The starting design is a nanobody (VHH) of 114 residues, set against the helices of a spore coat protein from Salinicoccus. The target sequence may be a single domain of that protein. Every structure and every statement about binding here comes from computational prediction, not measurement.

Target: MAKKDKLDLELGVHETLELHEVTTLRRSTLLKAHMMESIVEDPELRKLLRKEKQISEKAIDEIEALLP

Starting design: QVQLQESGGGLVQAGGSLRLSCAASGSISDDNIVGWYRQAPGKQREFVAISDYEISMYAGSVKGRFTISRDNAKNTVYLQMNSLEPEDTAVYYCNVGKSNRLYWGQGTQVTVSA

Numbering runs sequentially along each chain, with no antibody scheme. The binder's Ile33 (CDR1) and Ile50, Ile55 and Met57 (CDR2) gather around target Leu31. Next to them, Asp52 and Glu54 form salt bridges with target Arg27, and Tyr53 hydrogen-bonds to it. Framework residues Tyr37, Arg45, Phe47 and Trp104 together cover target Met35, Ser38 and Ile39. In CDR3, Asn95 hydrogen-bonds to target His34 and Ser38, while Leu102 rests on target Glu37 and Ser38.

Each variant is built on, and compared with, the best design so far, called the working design.

## Variant 1

Predicted binding under I50L, D52E and N95E is severely impaired. No reliable pose emerges, so the new contacts are unknown. The replacements reshape a side chain on target Leu31, lengthen the acid paired with target Arg27, and put a charge beside target His34 and Ser38. Any of them could be responsible, and the starting design stays.

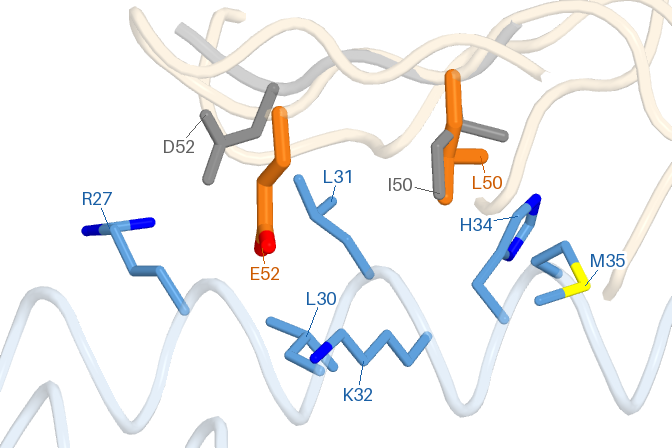
I50L and D52E overlaid on the earlier pose near target Arg27 and Leu31, with old side chains gray, new ones orange and target residues blue. Only one of the repeated predictions is pictured each time, with dashes for its possible hydrogen bonds; only those that persist from model to model count as bonds in the text.

## Variant 2

The variant with S51L and L102F is predicted to lower affinity sharply. Ser51 in CDR2 only grazes target Leu31, and Leu102 lies against target Glu37 and Ser38. Both replacements add bulk, so crowding is plausible, but the complex is too uncertain to show it.

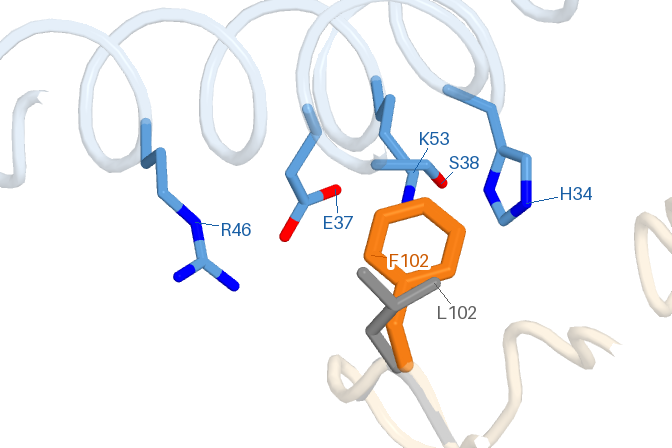
L102F overlaid on the earlier pose, near target His34, Glu37 and Ser38.

## Variant 3

For I55N and L102E, the model gives much weaker binding. It finds no dependable placement. Asn55 puts a polar amide where isoleucine covered target Arg27 and Leu31, and Glu102 brings an acid toward target Glu37. Lost hydrophobic packing and charge repulsion are both possible causes.

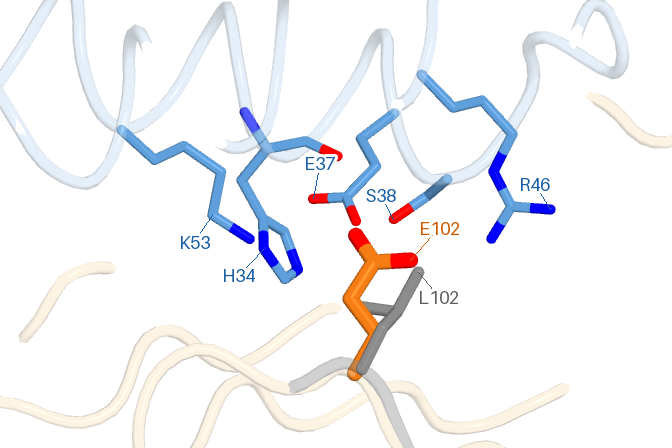
L102E overlaid on the earlier pose, near target Glu37 and Ser38.

## Variant 4

Computed against the working design, I33T with D52M is strongly negative for binding. Threonine offers less nonpolar surface than the isoleucine that sat on target Leu30, Leu31 and His34, and methionine cannot keep the salt bridge to target Arg27. With no trustworthy pose, neither explanation can be checked.

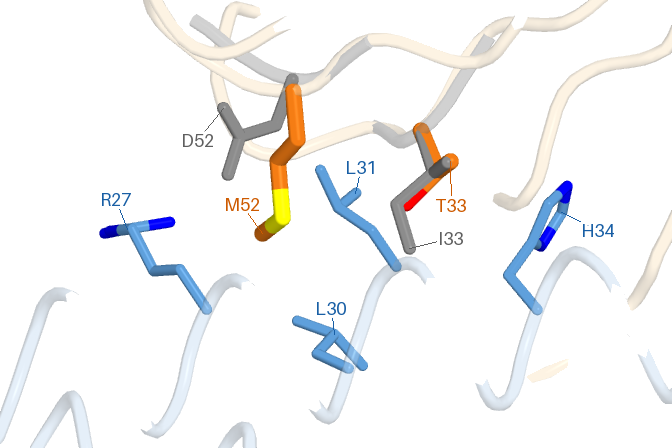
I33T and D52M overlaid on the earlier pose, by target Arg27, Leu30, Leu31 and His34.

## Variant 5

Under D31R, E54R, S99G and N100L, predicted binding improves. In CDR1, Asp31 had no stable contact, whereas Arg31 forms salt bridges with target Asp61 and Glu64. Arg54 gives up the old salt bridge to target Arg27 but packs against that residue, pairs with target Glu64 and hydrogen-bonds to target Thr23 and Thr24. In CDR3, Leu100 settles onto target Gln54, which asparagine only brushed, and Gly99 comes lightly against target Lys53 and Glu57.

Reaching the acidic patch appears to outweigh two costs: Arg31 lies near the like-charged target Arg27, and Tyr53 loses its hydrogen bond to that residue. No single replacement can take the credit, and all four enter the working design.

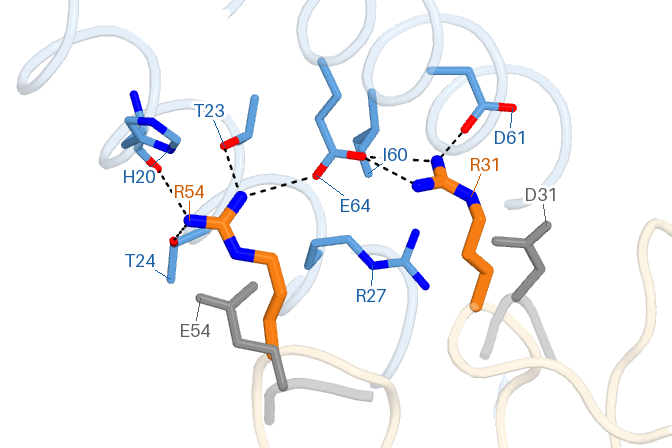
E54R and D31R with target Thr23, Thr24, Arg27, Asp61 and Glu64.

## Variant 6

The variant combining R31Y, L100I and L102E is predicted to lower affinity. Tyr31 makes no lasting contact, so its position's salt bridges to target Asp61 and Glu64 disappear. Glu102 sets a negative charge by target Glu37, where leucine had packed. Ile100 keeps target Gln54 and adds target Arg50, but the poorer charge matching probably counts for more.

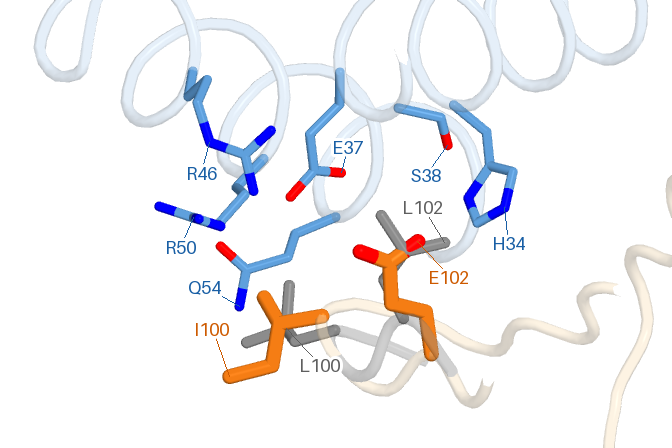
L102E and L100I with target Glu37, Arg50 and Gln54.

## Variant 7

The model output for Y53R, R54Y and N95H is impaired binding. Tyr53 had packed on target Arg27 and hydrogen-bonded to target Glu64, while Arg53 scarcely reaches Glu64. Tyr54 still lies on target Arg27 but lacks arginine's polar contacts, and His95 holds target His34 while losing Ser38. Moving the arginine along by one position does not recreate its salt bridge.

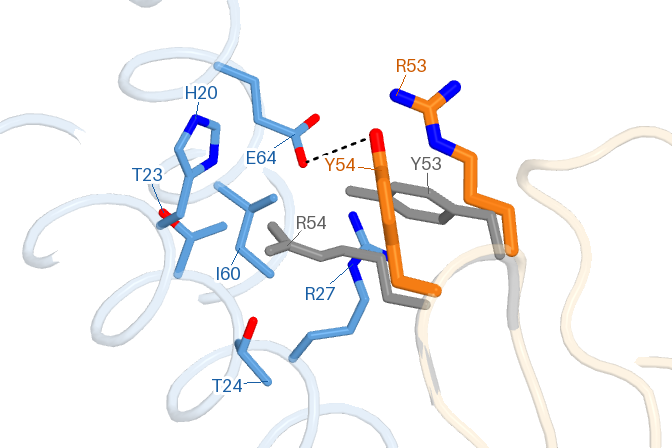
R54Y and Y53R with target Thr24, Arg27 and Glu64.

## Variant 8

Computed binding for I50Y, S51G, R54I and I55V falls far below the working design's. No credible pose is found. Tyrosine may be too large where Ile50 fits against target Leu31, His34 and Met35. The variant also shortens Ile55 over target Leu31, removes the charge that paired with target Glu64, and may loosen CDR2 with a glycine.

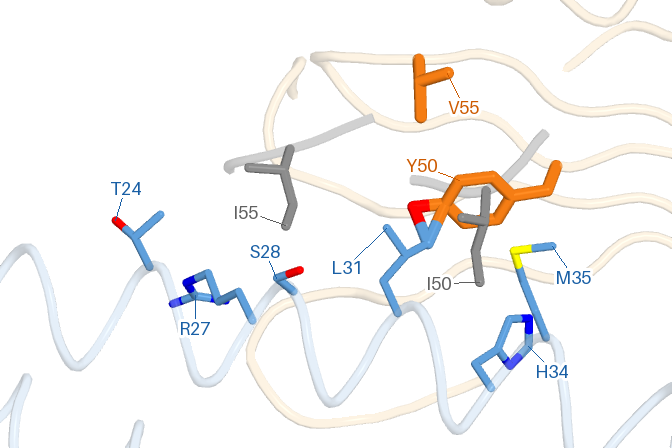
I50Y and I55V near target Arg27, Leu31, His34 and Met35.

## Variant 9

Binding under S51I and M57Y is expected to be greatly impaired. The flexible Met57 lay across target Ser28, Leu31 and Lys32, a surface that a rigid ring may follow less well. Ile51 again adds bulk at the edge of target Leu31. The model cannot place this binder with confidence, leaving the cause open.

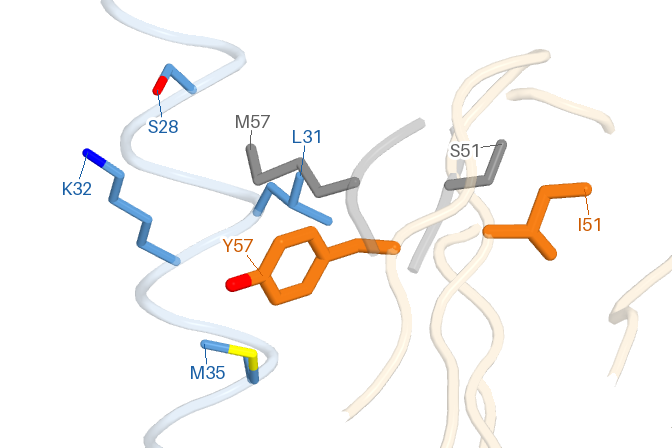
M57Y and S51I near target Ser28, Leu31 and Lys32.

## Variant 10

The set I33F, I55Y, G99Y and L100E is predicted to be strongly affinity-lowering. Aromatic rings replace two isoleucines around target Leu31 and the glycine near target Lys53, while an acid replaces the leucine on target Gln54. Overpacking is a reasonable guess, though no reliable structure supports it.

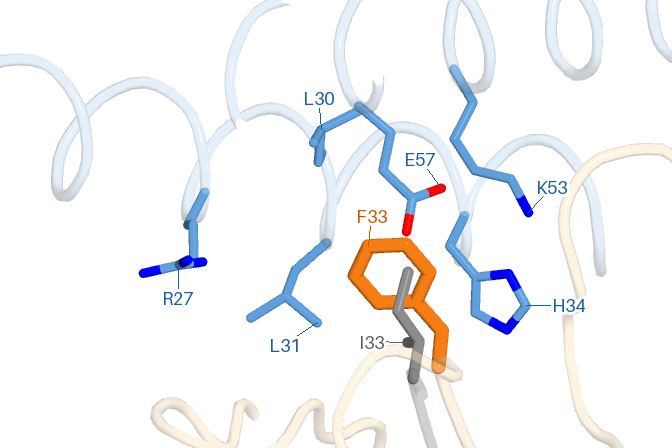
I33F near target Leu30, Leu31 and His34.

## Variant 11

For D52E, R54H and L100D, the model returns weaker binding. Glu52 preserves both the salt bridge to target Arg27 and the packing on target Leu31. His54, however, holds none of arginine's contacts with target Thr23, Thr24, Arg27 and Glu64, and Asp100 only skims target Gln54. Those losses seem likelier causes than the longer acid.

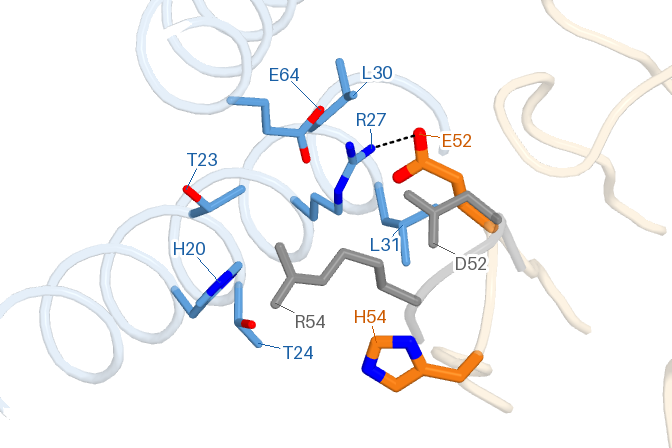
D52E and R54H with target Thr24, Arg27, Leu31 and Glu64.

## Variant 12

Against the working design, S51D, D52L, Y53W and L100K compute as negative for binding. Leu52 packs on target Arg27, Leu30 and Leu31 but forfeits the salt bridge. Trp53 stays on target Arg27 without tyrosine's hydrogen bond to target Glu64, and the binder's Arg54 loses Glu64 too. Asp51 and Lys100 keep much the same contacts as before. Extra nonpolar surface does not seem to repay the missing charge pairs.

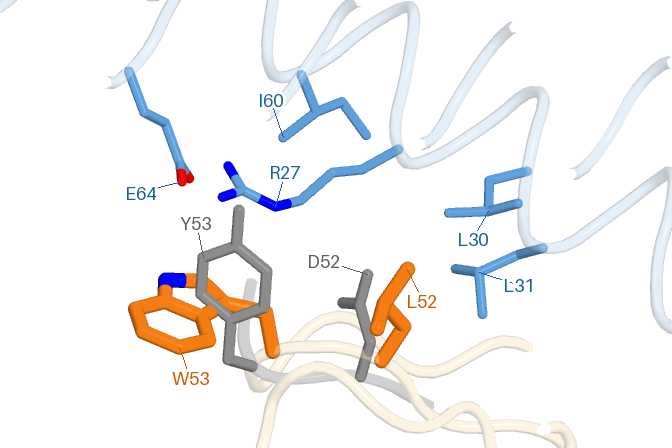
D52L and Y53W with target Arg27, Leu30, Leu31 and Glu64.

## Variant 13

Modelled binding under R54G and M57I is heavily impaired. The pose is no longer well defined. Glycine removes the side chain that reached target Thr23, Thr24 and Glu64, and the branched isoleucine may not span target Ser28, Leu31 and Lys32 as methionine did.

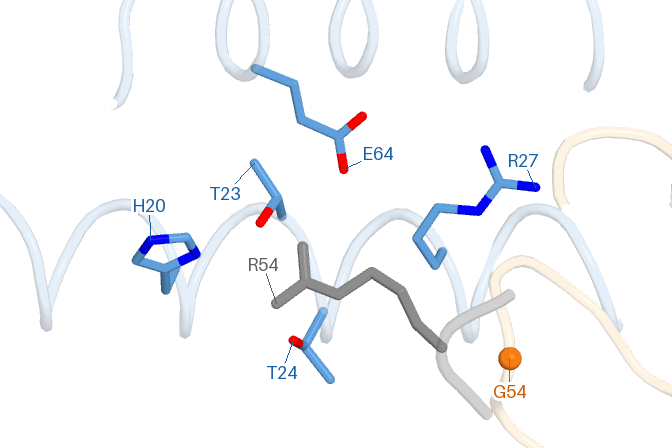
R54G overlaid on the earlier pose, near target Thr24, Arg27 and Glu64.

## Variant 14

The variant carrying Y53I, N95D, G97S and L102R is predicted to reduce affinity. Arg102 gains a salt bridge to target Glu37 and hydrogen bonds to target His34 and Ser38, though it approaches the positive target Lys53. Ile53 loses hold of target Arg27 and Glu64, Asp95 drops the bond to target Ser38, and Ser97 in CDR3 grazes target His34 as glycine did. A well-connected new side chain does not guarantee a better interface overall.

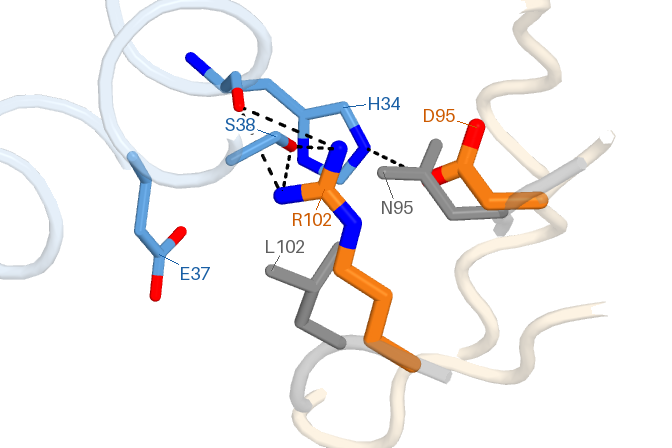
L102R and N95D with target His34, Glu37 and Ser38.

## Variant 15

The model output for Y53H and L102S is improved binding. His53 keeps the packing on target Arg27 but not the hydrogen bond to target Glu64. Ser102 leaves target Glu37 and just brushes His34. Elsewhere, the binder's Leu100 gains packing on target Lys53, and Asn95 loses its bond to target Ser38. These contacts do not readily explain the gain, although smaller side chains may let the loops settle better. Both replacements are carried forward.

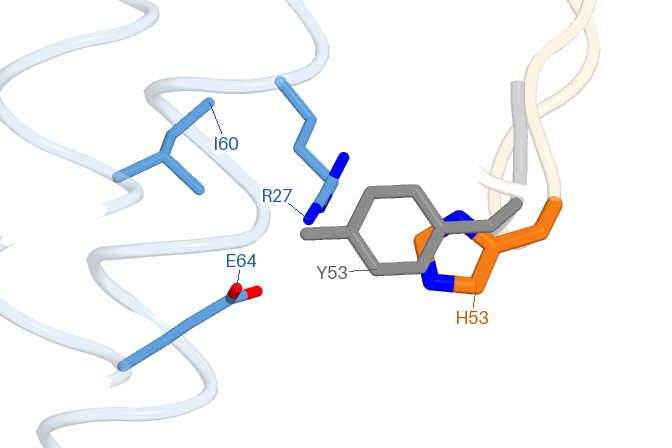
Y53H with target Arg27, Ile60 and Glu64.

## Variant 16

Computed against the new working design, R54Q, G99S and S102L are negative for binding. Gln54 packs on target Arg27 and avoids the like-charge encounter, but loses the hydrogen bond to target Thr24. Ser99 gives up glycine's light touch on target Lys53 and Glu57. Leu102 packs on target His34 and Glu37, and Asn95 regains target Ser38, yet these additions apparently do not compensate.

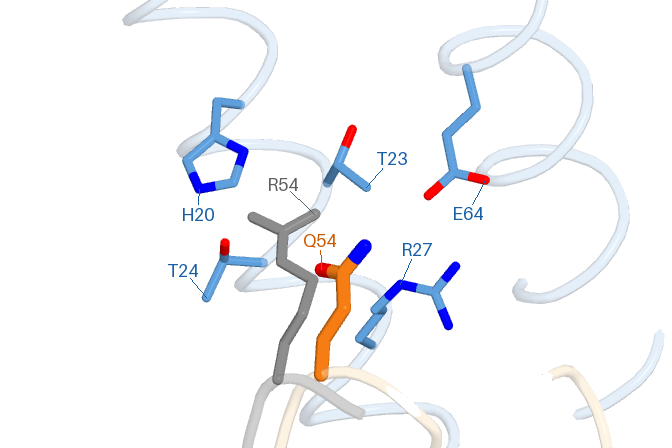
R54Q with target Thr24, Arg27 and Glu64.

## Variant 17

Under D30N, N32D and R101D, predicted binding is improved. None of these positions, two in CDR1 and one in CDR3, contacts the target steadily before or after. The binder's Gly99 gains a backbone hydrogen bond to target Lys53, while Tyr37 loses target Met35 and Arg54 loses target Thr24. The benefit is presumably indirect, perhaps through loop shape or overall charge. All three replacements are kept.

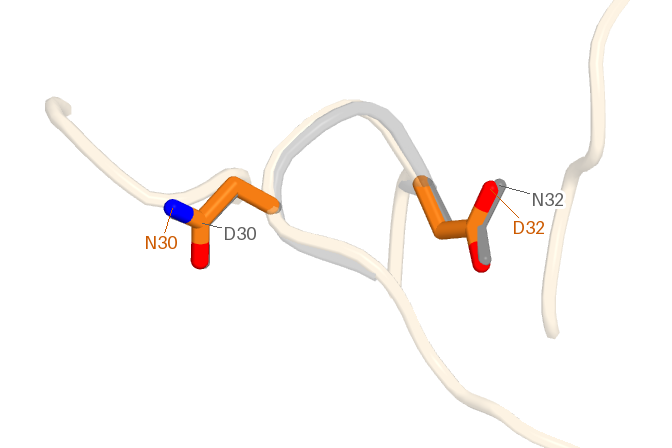
D30N and N32D, with no target residue close enough to be drawn.

## The final design

The best design carries D30N, D31R, N32D, Y53H, E54R, S99G, N100L, R101D and L102S. It is predicted to bind far better than the start, with moderate confidence in the modelled interface.

Final design: QVQLQESGGGLVQAGGSLRLSCAASGSISNRDIVGWYRQAPGKQREFVAISDHRISMYAGSVKGRFTISRDNAKNTVYLQMNSLEPEDTAVYYCNVGKGLDSYWGQGTQVTVSA

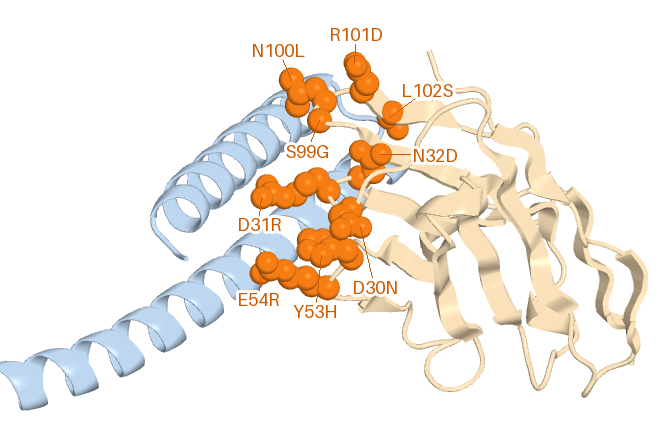
The whole final complex, with the target pale blue, the binder pale orange and side chains that differ from the start as orange spheres.

## What the target wants

The predictions favor an aliphatic cluster around target Leu31, made of the binder's Ile33, Ile50, Ile55 and Met57. Every variant that alters one of these loses a reliable pose, although each also carries other replacements. Beside the cluster, untested framework residues Tyr37, Arg45, Phe47 and Trp104 cover target Met35, Ser38 and Ile39, and Asn95 hydrogen-bonds to target His34.

On the charged side, the favored arrangement is an acid at binder position 52 for target Arg27, with arginines at 31 and 54 for target Asp61 and Glu64. In CDR3, it is Gly99 bonding through its backbone to target Lys53, and Leu100 lying on target Arg50, Lys53 and Gln54. Histidine at 53 and serine at 102 are favored as a pair.

The predictions argue against aromatic or polar replacements in the cluster, a larger side chain at 51, an acid at 102 facing target Glu37, and giving up either arginine. Since replacements always come in groups here, these preferences are inferences from the combinations tried.